# Reshaping a nanobody's interface with a DUF5946 family protein

The target is a DUF5946 family protein from Actinomycetes: MSECADCHAVGRFGSCEDLFHVLLALDHQRLAPWGPHHGVNVACYYLQHPSTAPKNTDDGQWAMIEAYGTGGLEAVNQIQSRRVAENRHGLFKPHDAMPAPARIHPPSFTIEDLSVDGSFPAEGYERRMNRWVSSVISERLGPV

The starting nanobody, numbered sequentially along its chain: EVQLVESGGGLVQAGGSLRLSCVASGIIIEDNIMAWYRQPPGNERDWVATIRYGRLFYADSVKGRFTVSRDNAKNTLYLQMNSLEPEDTATYYCWDFTDNIWGQGTLVTVSS

The predicted pose of the binder on its target:
């Protein structure tokens, strides 16, 4: 199994695309812990796989990552509520006009790591999600 | 064993200042995404401030009054709170986002 050209996962449990389809199936069952992280999972995956990412989605995916990396799921939920003119719940605001910064480091944590053994176990899932998001952020803003 | 321990809370008059500390043990927090949250009595936990990769983020309600900082040599996160208002009364929690670890909190009471 050859290494993923985008994120460099070695493919021990299938291709990144295979793993993503498994994760999406778990997300769509709407069960915790997977379902609440669906938007973050999509953003992490495509920011690490630019060759397969839908066109013109980088900025929105980056905004999702910044929100999660600042205030967790609560901040992500409040992005959905941004259509409301004002939110006084103490929200931070991502830089809406800022493009996603370019990647300057290889990933340190990928969808393969999130999967543990390809199955994405519920135990420890939020910690692994936080590490995946931290990797995505570090790839673009971490020390050089 | 990994722990975050907050301290520095107490009773303070409106307009006063407090500095909260969050000491980490069992982990190094230097490169971690770290945050402060607060829970006012009878209310849900609210985000206060985040530090990540040299960038600082603040809730609108505390911007200009609170400052988050990190002392890597002491493995400690700080929250400097100035111009305190009764509405700042809450239990303040430290959160290591990267490792998903919460402290147990420190109570701040601001009297009028």
């Amino acid at each position: 199994m050859s290494e993923c050209a985008d994120c460099h996962a070695v493919g021990r449990f299938g291709s990144c695309e295979d793993l993503f389809h498994v994760l999406l199936a778990l997300d769509h069952q709407r069960l915790a812990p997977w379902g609440p992280h669906h938007g973050v999972n999509v953003a992490c995956y495509y920011l690490q796989h630019p060759s397969t990412a839908p066109k013109n989605t980088d900025d929105g995916q980056w905004a999702m990552i910044e929100a999660y990396g600042t205030g967790g799921l609560e901040a992500v939920n409040q992005i959905q509520s941004r259509r409301v003119a004002e939110n006084r719940h103490g929200l931070f605001k991502p830089h809406d006009a800022m493009p996603a910064p370019a990647r300057i480091h290889p990933p340190s944590f990928t969808i393969e790591d999130l999967s543990v053994d390809g199955s994405f176990p519920a135990e420890g899932y939020e910690r692994r999600m936080n590490r995946w998001v931290s990797s995505v952020i570090s790839e673009r803003l971490g020390p050089v | 064993e990994v722990q975050l321990v907050e301290s520095g809370g107490g009773l303070v008059q409106a307009g006063g200042s407090l500095r909260l500390s969050c000491v980490a043990s069992g982990i190094i927090i230097e490169d971690n995404i770290m945050a402060w949250y607060r829970q006012p009595p009878g209310n849900e936990r609210d985000w206060v401030a985040t530090i990540r990769y040299g960038r600082l983020f603040y809730a609108d309600s505390v911007k200009g009054r609170f400052t988050v900082s990190r002392d890597n040599a002491k493995n400690t996160l700080y929250l400097q709170m100035n111009s305190l208002e009764p509405e700042d009364t809450a239990t303040y929690y430290c959160w290591d986002f990267t490792d998903n670890i919460w402290g147990q909190g420190t109570l701040v009471t601001v009297s009028s």

All structures and outcomes here are computed rather than measured, so each statement about binding is a prediction drawn from a modelled interface.

## The CDR loops and the target's helices

The first trial is Arg52Glu/Phe97Leu. In the binder's CDR2, Arg52 forms a salt bridge with target Glu66 and a hydrogen bond to Thr70. In CDR3, Phe97 rests against target Tyr68, Gly69, Asn130 and Val133. Computed binding goes down, and no reliable pose emerges. Glutamate may repel Glu66 and leucine may fill the ring's space poorly, but the effects cannot be separated.

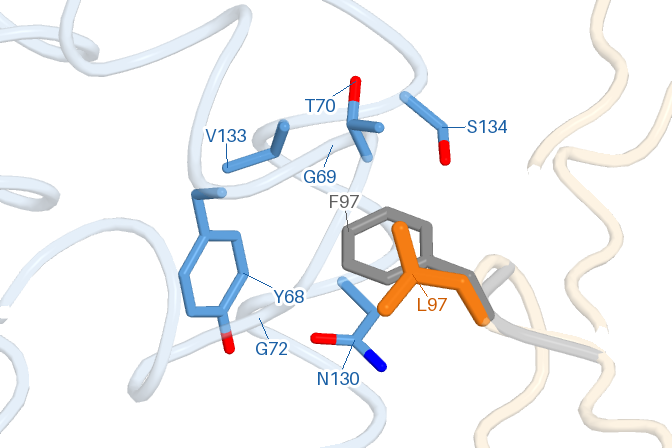
Phe97Leu is overlaid on the earlier pose, with the old side chain gray, the new one orange and target residues, including Tyr68, Asn130 and Val133, blue. Throughout, dashed lines are the polar contacts of just the one model drawn; the description keeps to bonds found in a majority of the models.

Asp99Asn alters a CDR3 residue that forms a salt bridge with target Arg127. The replacement is predicted to impair binding. Its contacts are uncertain, but asparagine keeps roughly the shape of aspartate without the charge, which points to the lost ion pair.

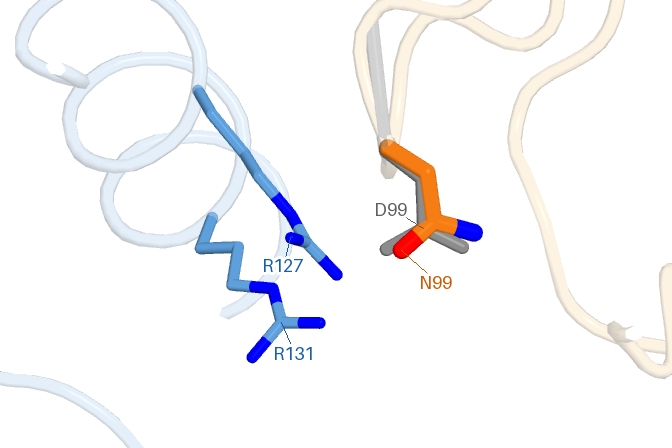
Asp99Asn is laid onto the earlier pose beside target Arg127 and Arg131.

Ile33Tyr/Asp99Thr changes the same aspartate along with CDR1 Ile33, which only grazes target Gly69, Ser134 and Ile137. The modelled interaction gets weaker. No dependable structure shows why, though threonine cannot keep the salt bridge and the bulky tyrosine could add crowding.

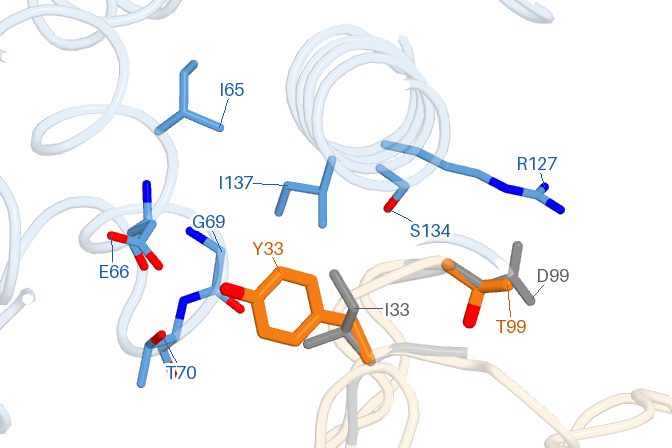
Ile33Tyr/Asp99Thr is superimposed on the earlier pose near target Gly69, Arg127, Ser134 and Ile137.

Ala59His replaces a CDR2 residue that lightly brushes target Gly90. Computed binding is essentially unchanged, and the replacement is not kept. The histidine cannot be placed with confidence; this position may be too peripheral to matter much.

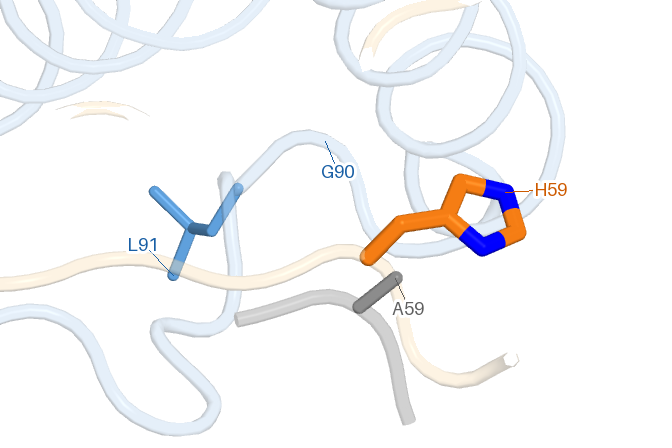
Ala59His appears beside target Gly90 and Leu91.

Phe97Ser exchanges the ring lying against target Tyr68, Gly69, Asn130 and Val133 for a small polar group. It is computed to be unfavorable. Although the pose is unresolved, this single replacement suggests that the surface buried by the ring is valuable.

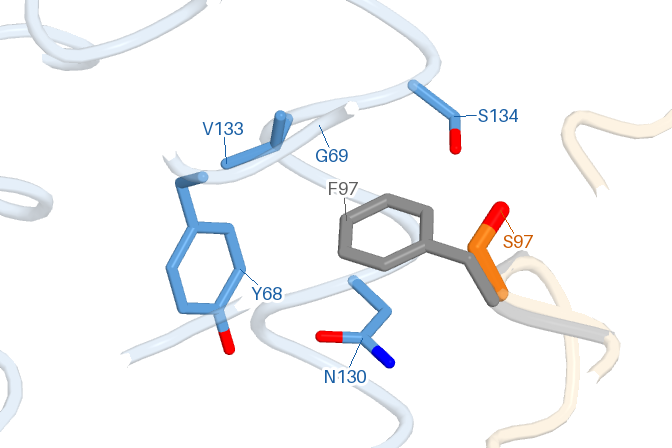
Phe97Ser is overlaid on the earlier pose among target Tyr68, Gly69, Asn130 and Val133.

Next comes Thr50Ser/Asp99Pro. CDR2 Thr50 sits against target Thr70 and hydrogen-bonds to its backbone, while Asp99 pairs with target Arg127. Computed binding goes down, with no clear pose. Serine keeps a hydroxyl but loses a methyl group, and proline removes the charge while constraining the loop, so either could be responsible.

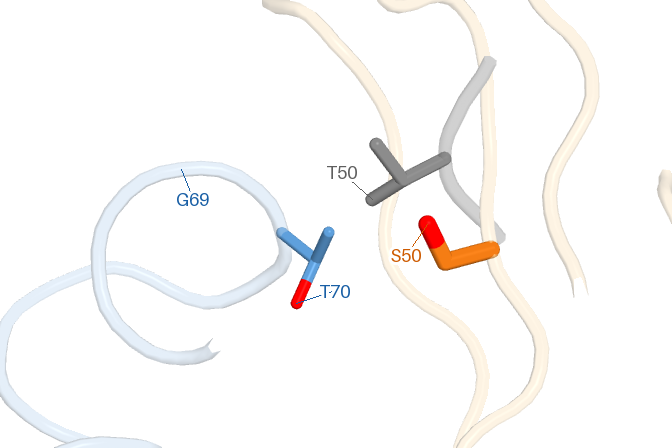
Thr50Ser is shown with target Gly69 and Thr70.

Asp99Glu lengthens the side chain facing target Arg127 by one methylene group. This is predicted to improve binding, and the variant displaces the starting design as the current lead. Glu99 keeps the salt bridge and adds a backbone hydrogen bond to Arg127. The extra reach probably lets the loop settle more comfortably while the charges stay paired.

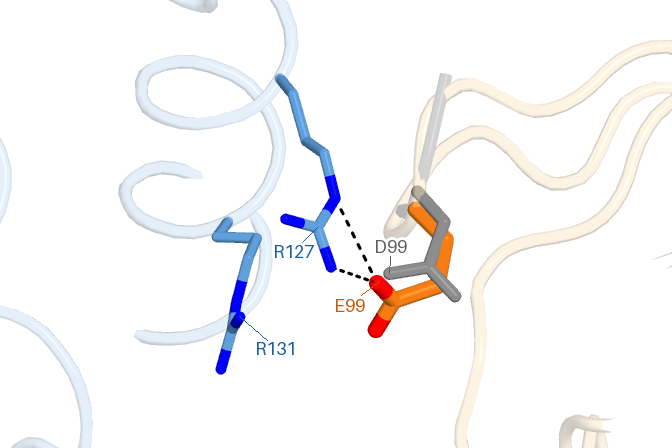
Asp99Glu is shown with target Arg127 and Arg131.

## Around target Glu66, Thr70 and the neighboring helix

Phe57Arg/Phe97Asn replaces two binder rings: Phe57 of CDR2, which leans on target Thr70, and Phe97, by target Tyr68 and Val133. The modelled interaction gets much weaker, and the new contacts cannot be assigned. Lost nonpolar packing is a plausible cause, consistent with Phe97Ser, though each replacement's share is unknown.

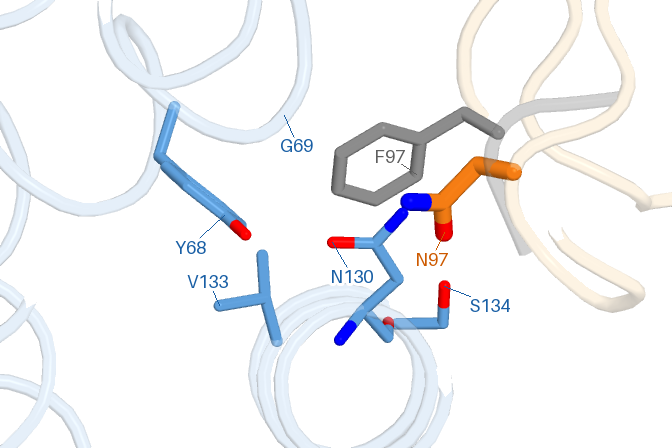
Phe97Asn is laid onto the earlier pose near target Tyr68, Gly69, Asn130 and Val133.

Arg52Ile replaces an arginine that, in the current lead, pairs with target Glu66, hydrogen-bonds to Thr70 and touches Ile137. Computed binding goes up sharply, and Ile52 joins Glu99 in the current lead. Of those contacts, isoleucine keeps only the one with Ile137. Elsewhere, binder Tyr53 gains a hydrogen bond to target Ser138, while binder Tyr37 loses one to the backbone of target Gly71.

A salt bridge does not always repay the cost of stripping water from its charges. A compact hydrocarbon may suit the surface at Ile137 better and let the neighboring Tyr53 settle.

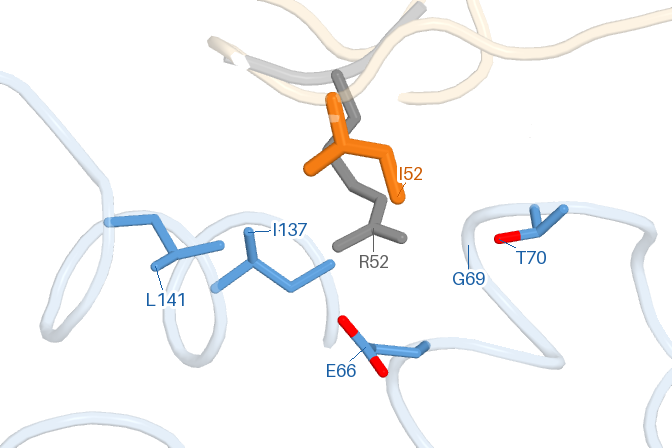
Arg52Ile is shown among target Glu66, Thr70, Ile137 and Leu141.

Phe97Tyr adds a hydroxyl to the ring nestled against target Tyr68, Gly69, Asn130 and Val133. It is computed to be strongly unfavorable. No trustworthy pose is available, but the site may lack either room or a hydrogen-bond partner for the hydroxyl. Being aromatic is apparently not enough here.

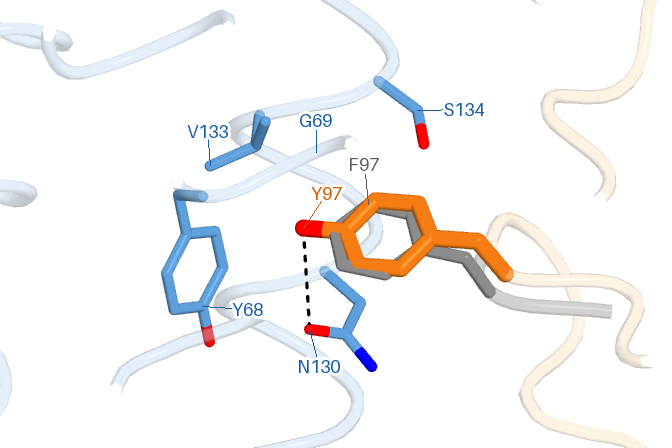
Phe97Tyr appears with target Tyr68, Gly69, Asn130 and Val133.

Arg55Leu/Phe57His changes two CDR2 residues. Arg55 forms a salt bridge with target Glu66 and lies along Leu141, while Phe57 contacts target Thr70. The pair is predicted to impair binding. Leu55 scarcely reaches Glu66 or Leu141, whereas His57 hydrogen-bonds to Glu66 and presses against Glu66, Thr70 and Phe92. Those gains may be too small to offset the loss of the remaining salt bridge to Glu66.

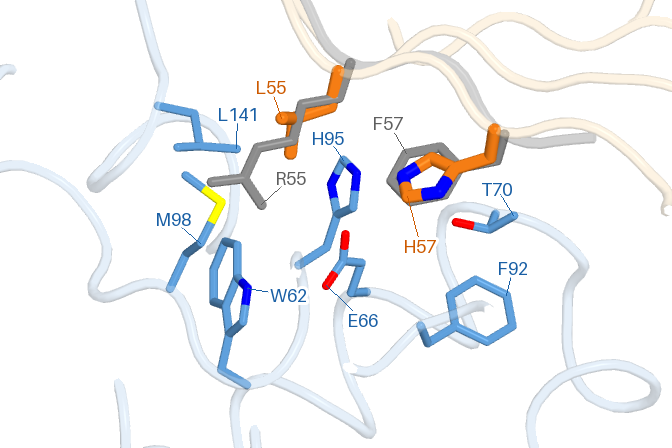
Arg55Leu/Phe57His is shown with target residues including Glu66, Thr70, Phe92 and Leu141.

Phe57Tyr/Glu99Asp adds a hydroxyl to the ring on target Thr70 and shortens Glu99, which by now pairs with both target Arg127 and Arg131. The modelled interaction gets stronger, and both replacements enter the current lead.

Tyr57 hydrogen-bonds to target Glu66 and touches Glu66, Thr70, Phe92 and His95. Asp99 keeps only the bridge to Arg131, and binder Ile33 closes onto target Ile137. The tyrosine's combination of packing and hydrogen bonding could explain the gain, but this trial does not isolate it.

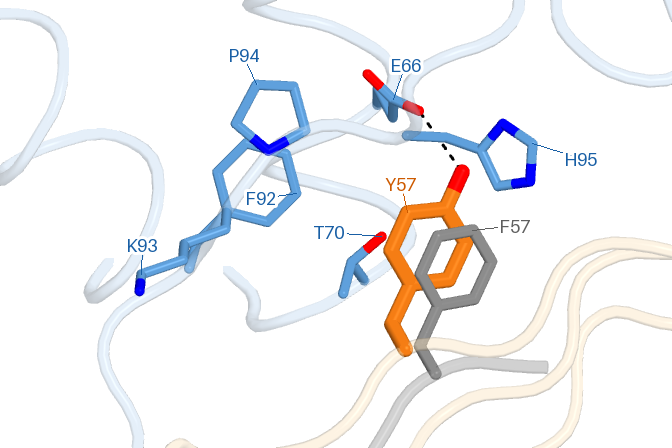
Phe57Tyr is shown beside target Glu66, Thr70, Phe92 and His95.

Thr50Leu replaces the small residue that touches target Thr70 and hydrogen-bonds to its backbone. Computed binding goes down steeply. The pose is uncertain, but leucine has no hydroxyl to offer and is probably too large for such a close approach to the target's main chain.

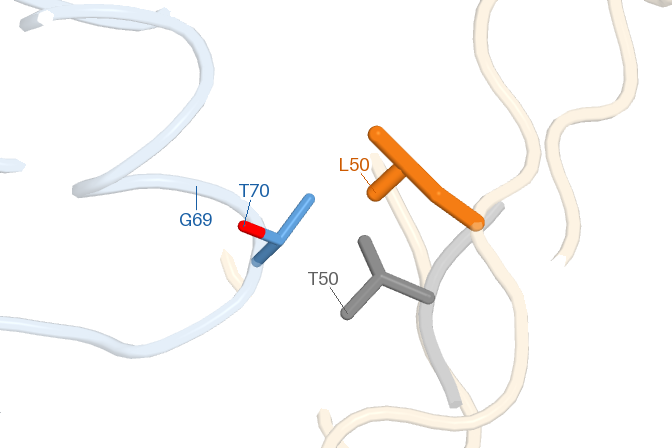
Thr50Leu appears next to target Gly69 and Thr70.

## CDR2 and the CDR3 edge by target Asn130

Gly54Ser/Asn100Ser combines a CDR2 position that has no lasting target contact with a CDR3 residue resting on target Arg127. The pair is computed to be favorable, and both serines pass into the current lead. Ser54 still finds no stable partner, while Ser100 stays against Arg127 and adds a hydrogen bond to target Asn130. The shorter side chain may place its polar group better, although an effect of Ser54 on loop shape remains possible.

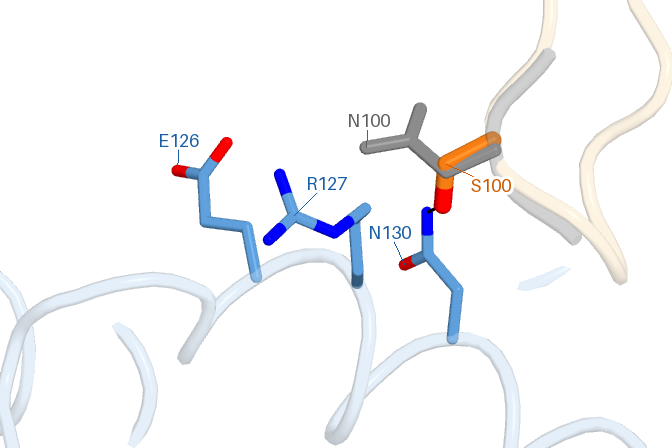
Asn100Ser is shown with target Glu126, Arg127 and Asn130.

Ile52Met/Ser54Gly changes the isoleucine on target Ile137 and restores glycine at a position without steady contacts. Predicted binding holds about level, so the current lead stays. Met52 reaches target Gly69, Ile137 and Leu141, but binder Tyr53 loses its hydrogen bond to Ser138, and binder Phe97 its backbone bond to Asn130. Broader packing and lost polar contacts may cancel out.

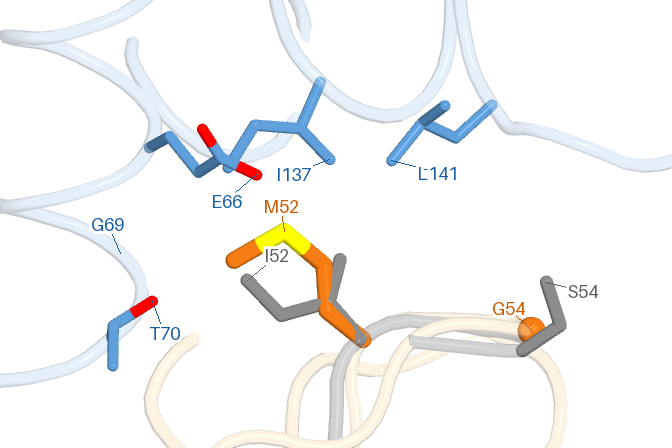
Ile52Met/Ser54Gly is shown with target residues including Gly69, Ile137 and Leu141.

Tyr57Phe/Ser100Asn restores two starting residues. Tyr57 lies on target Glu66 and Thr70 and hydrogen-bonds to the former, while Ser100 touches target Arg127 and bonds to Asn130. The modelled interaction gets far weaker. Phe57 contacts Glu66, Thr70 and His95, and Asn100 stays on Arg127, but both hydrogen bonds disappear. Binder Ile33 and Trp47 also lose their packing with target Ile137 and Gly71, respectively. At least one of the two hydroxyls seems to help seat the wider interface.

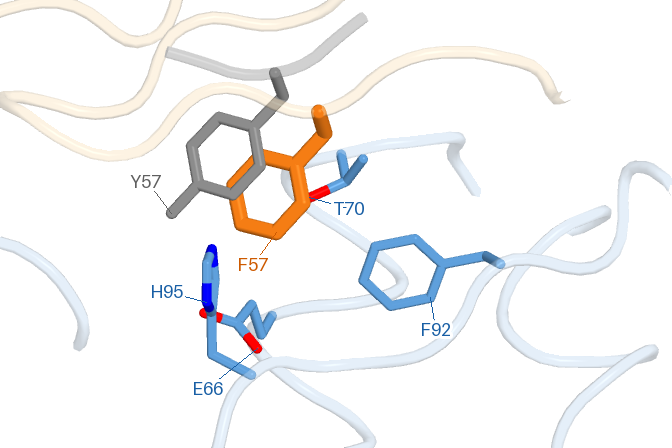
Tyr57Phe appears among target Glu66, Thr70, Phe92 and His95.

Tyr57Ser/Ser100Arg changes the same hydrogen-bond partners of target Glu66 and Asn130. It is predicted to impair binding severely, and no credible pose results. Serine probably lacks the tyrosine's reach and packing surface, while arginine would bring a positive charge close to target Arg127. Either or both may account for the loss.

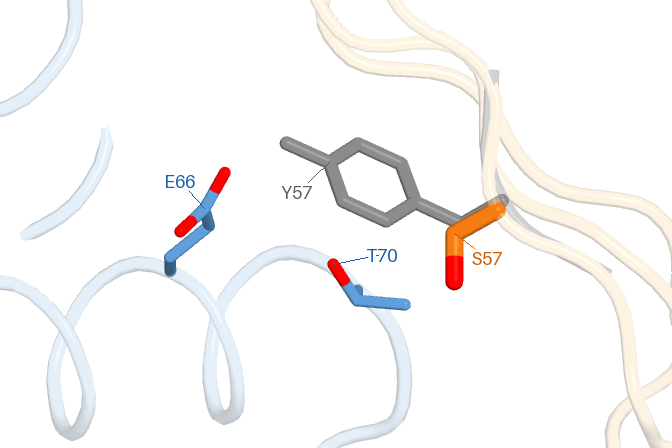
Tyr57Ser is overlaid on the earlier pose beside target Glu66 and Thr70.

## The interface as a whole

The best design overall comes from the Gly54Ser/Asn100Ser trial. It differs from the start by Arg52Ile/Gly54Ser/Phe57Tyr/Asn100Ser, with position 99 back at aspartate. Its interface is modelled with confidence, and its predicted binding is far stronger than that of the starting nanobody.

Its sequence is: EVQLVESGGGLVQAGGSLRLSCVASGIIIEDNIMAWYRQPPGNERDWVATIIYSRLYYADSVKGRFTVSRDNAKNTLYLQMNSLEPEDTATYYCWDFTDSIWGQGTLVTVSS

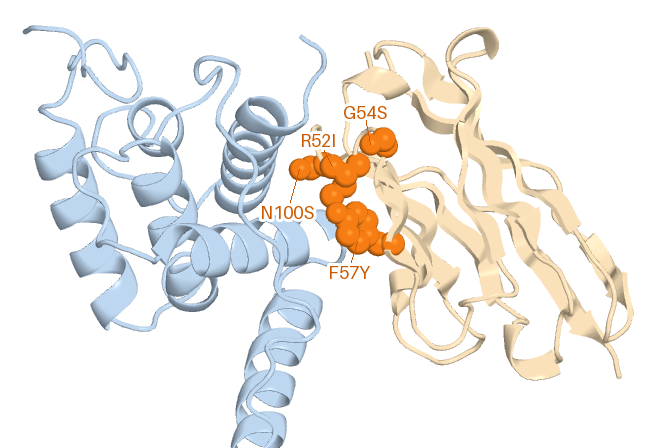
The final complex shows the target in pale blue, the binder in pale orange and the side chains that differ from the start as orange spheres.

The predictions favor a binder that combines close nonpolar packing with well-placed hydroxyls. In CDR2, that means threonine at 50 against target Thr70, and a hydrophobic residue at 52, isoleucine or perhaps methionine, on target Ile137. Target Glu66 appears well served by Arg55 and Tyr57. In CDR3, they favor phenylalanine at 97 and a small hydrogen-bonding residue such as serine at 100. The evidence for 55, 57 and 100 comes only from paired replacements.

An acidic residue is preferred at 99, near the target's arginines, although its salt bridge is not among the final model's contacts. Binder Ile33, Trp47, Tyr53 and Thr98 also carry the interface, but none is varied alone.

The predictions argue against shrinking Phe97 to a polar residue or giving it a hydroxyl, putting leucine at 50, and neutralizing 99. Less directly, they discourage removing the ring at 57 or placing a positive charge at 100.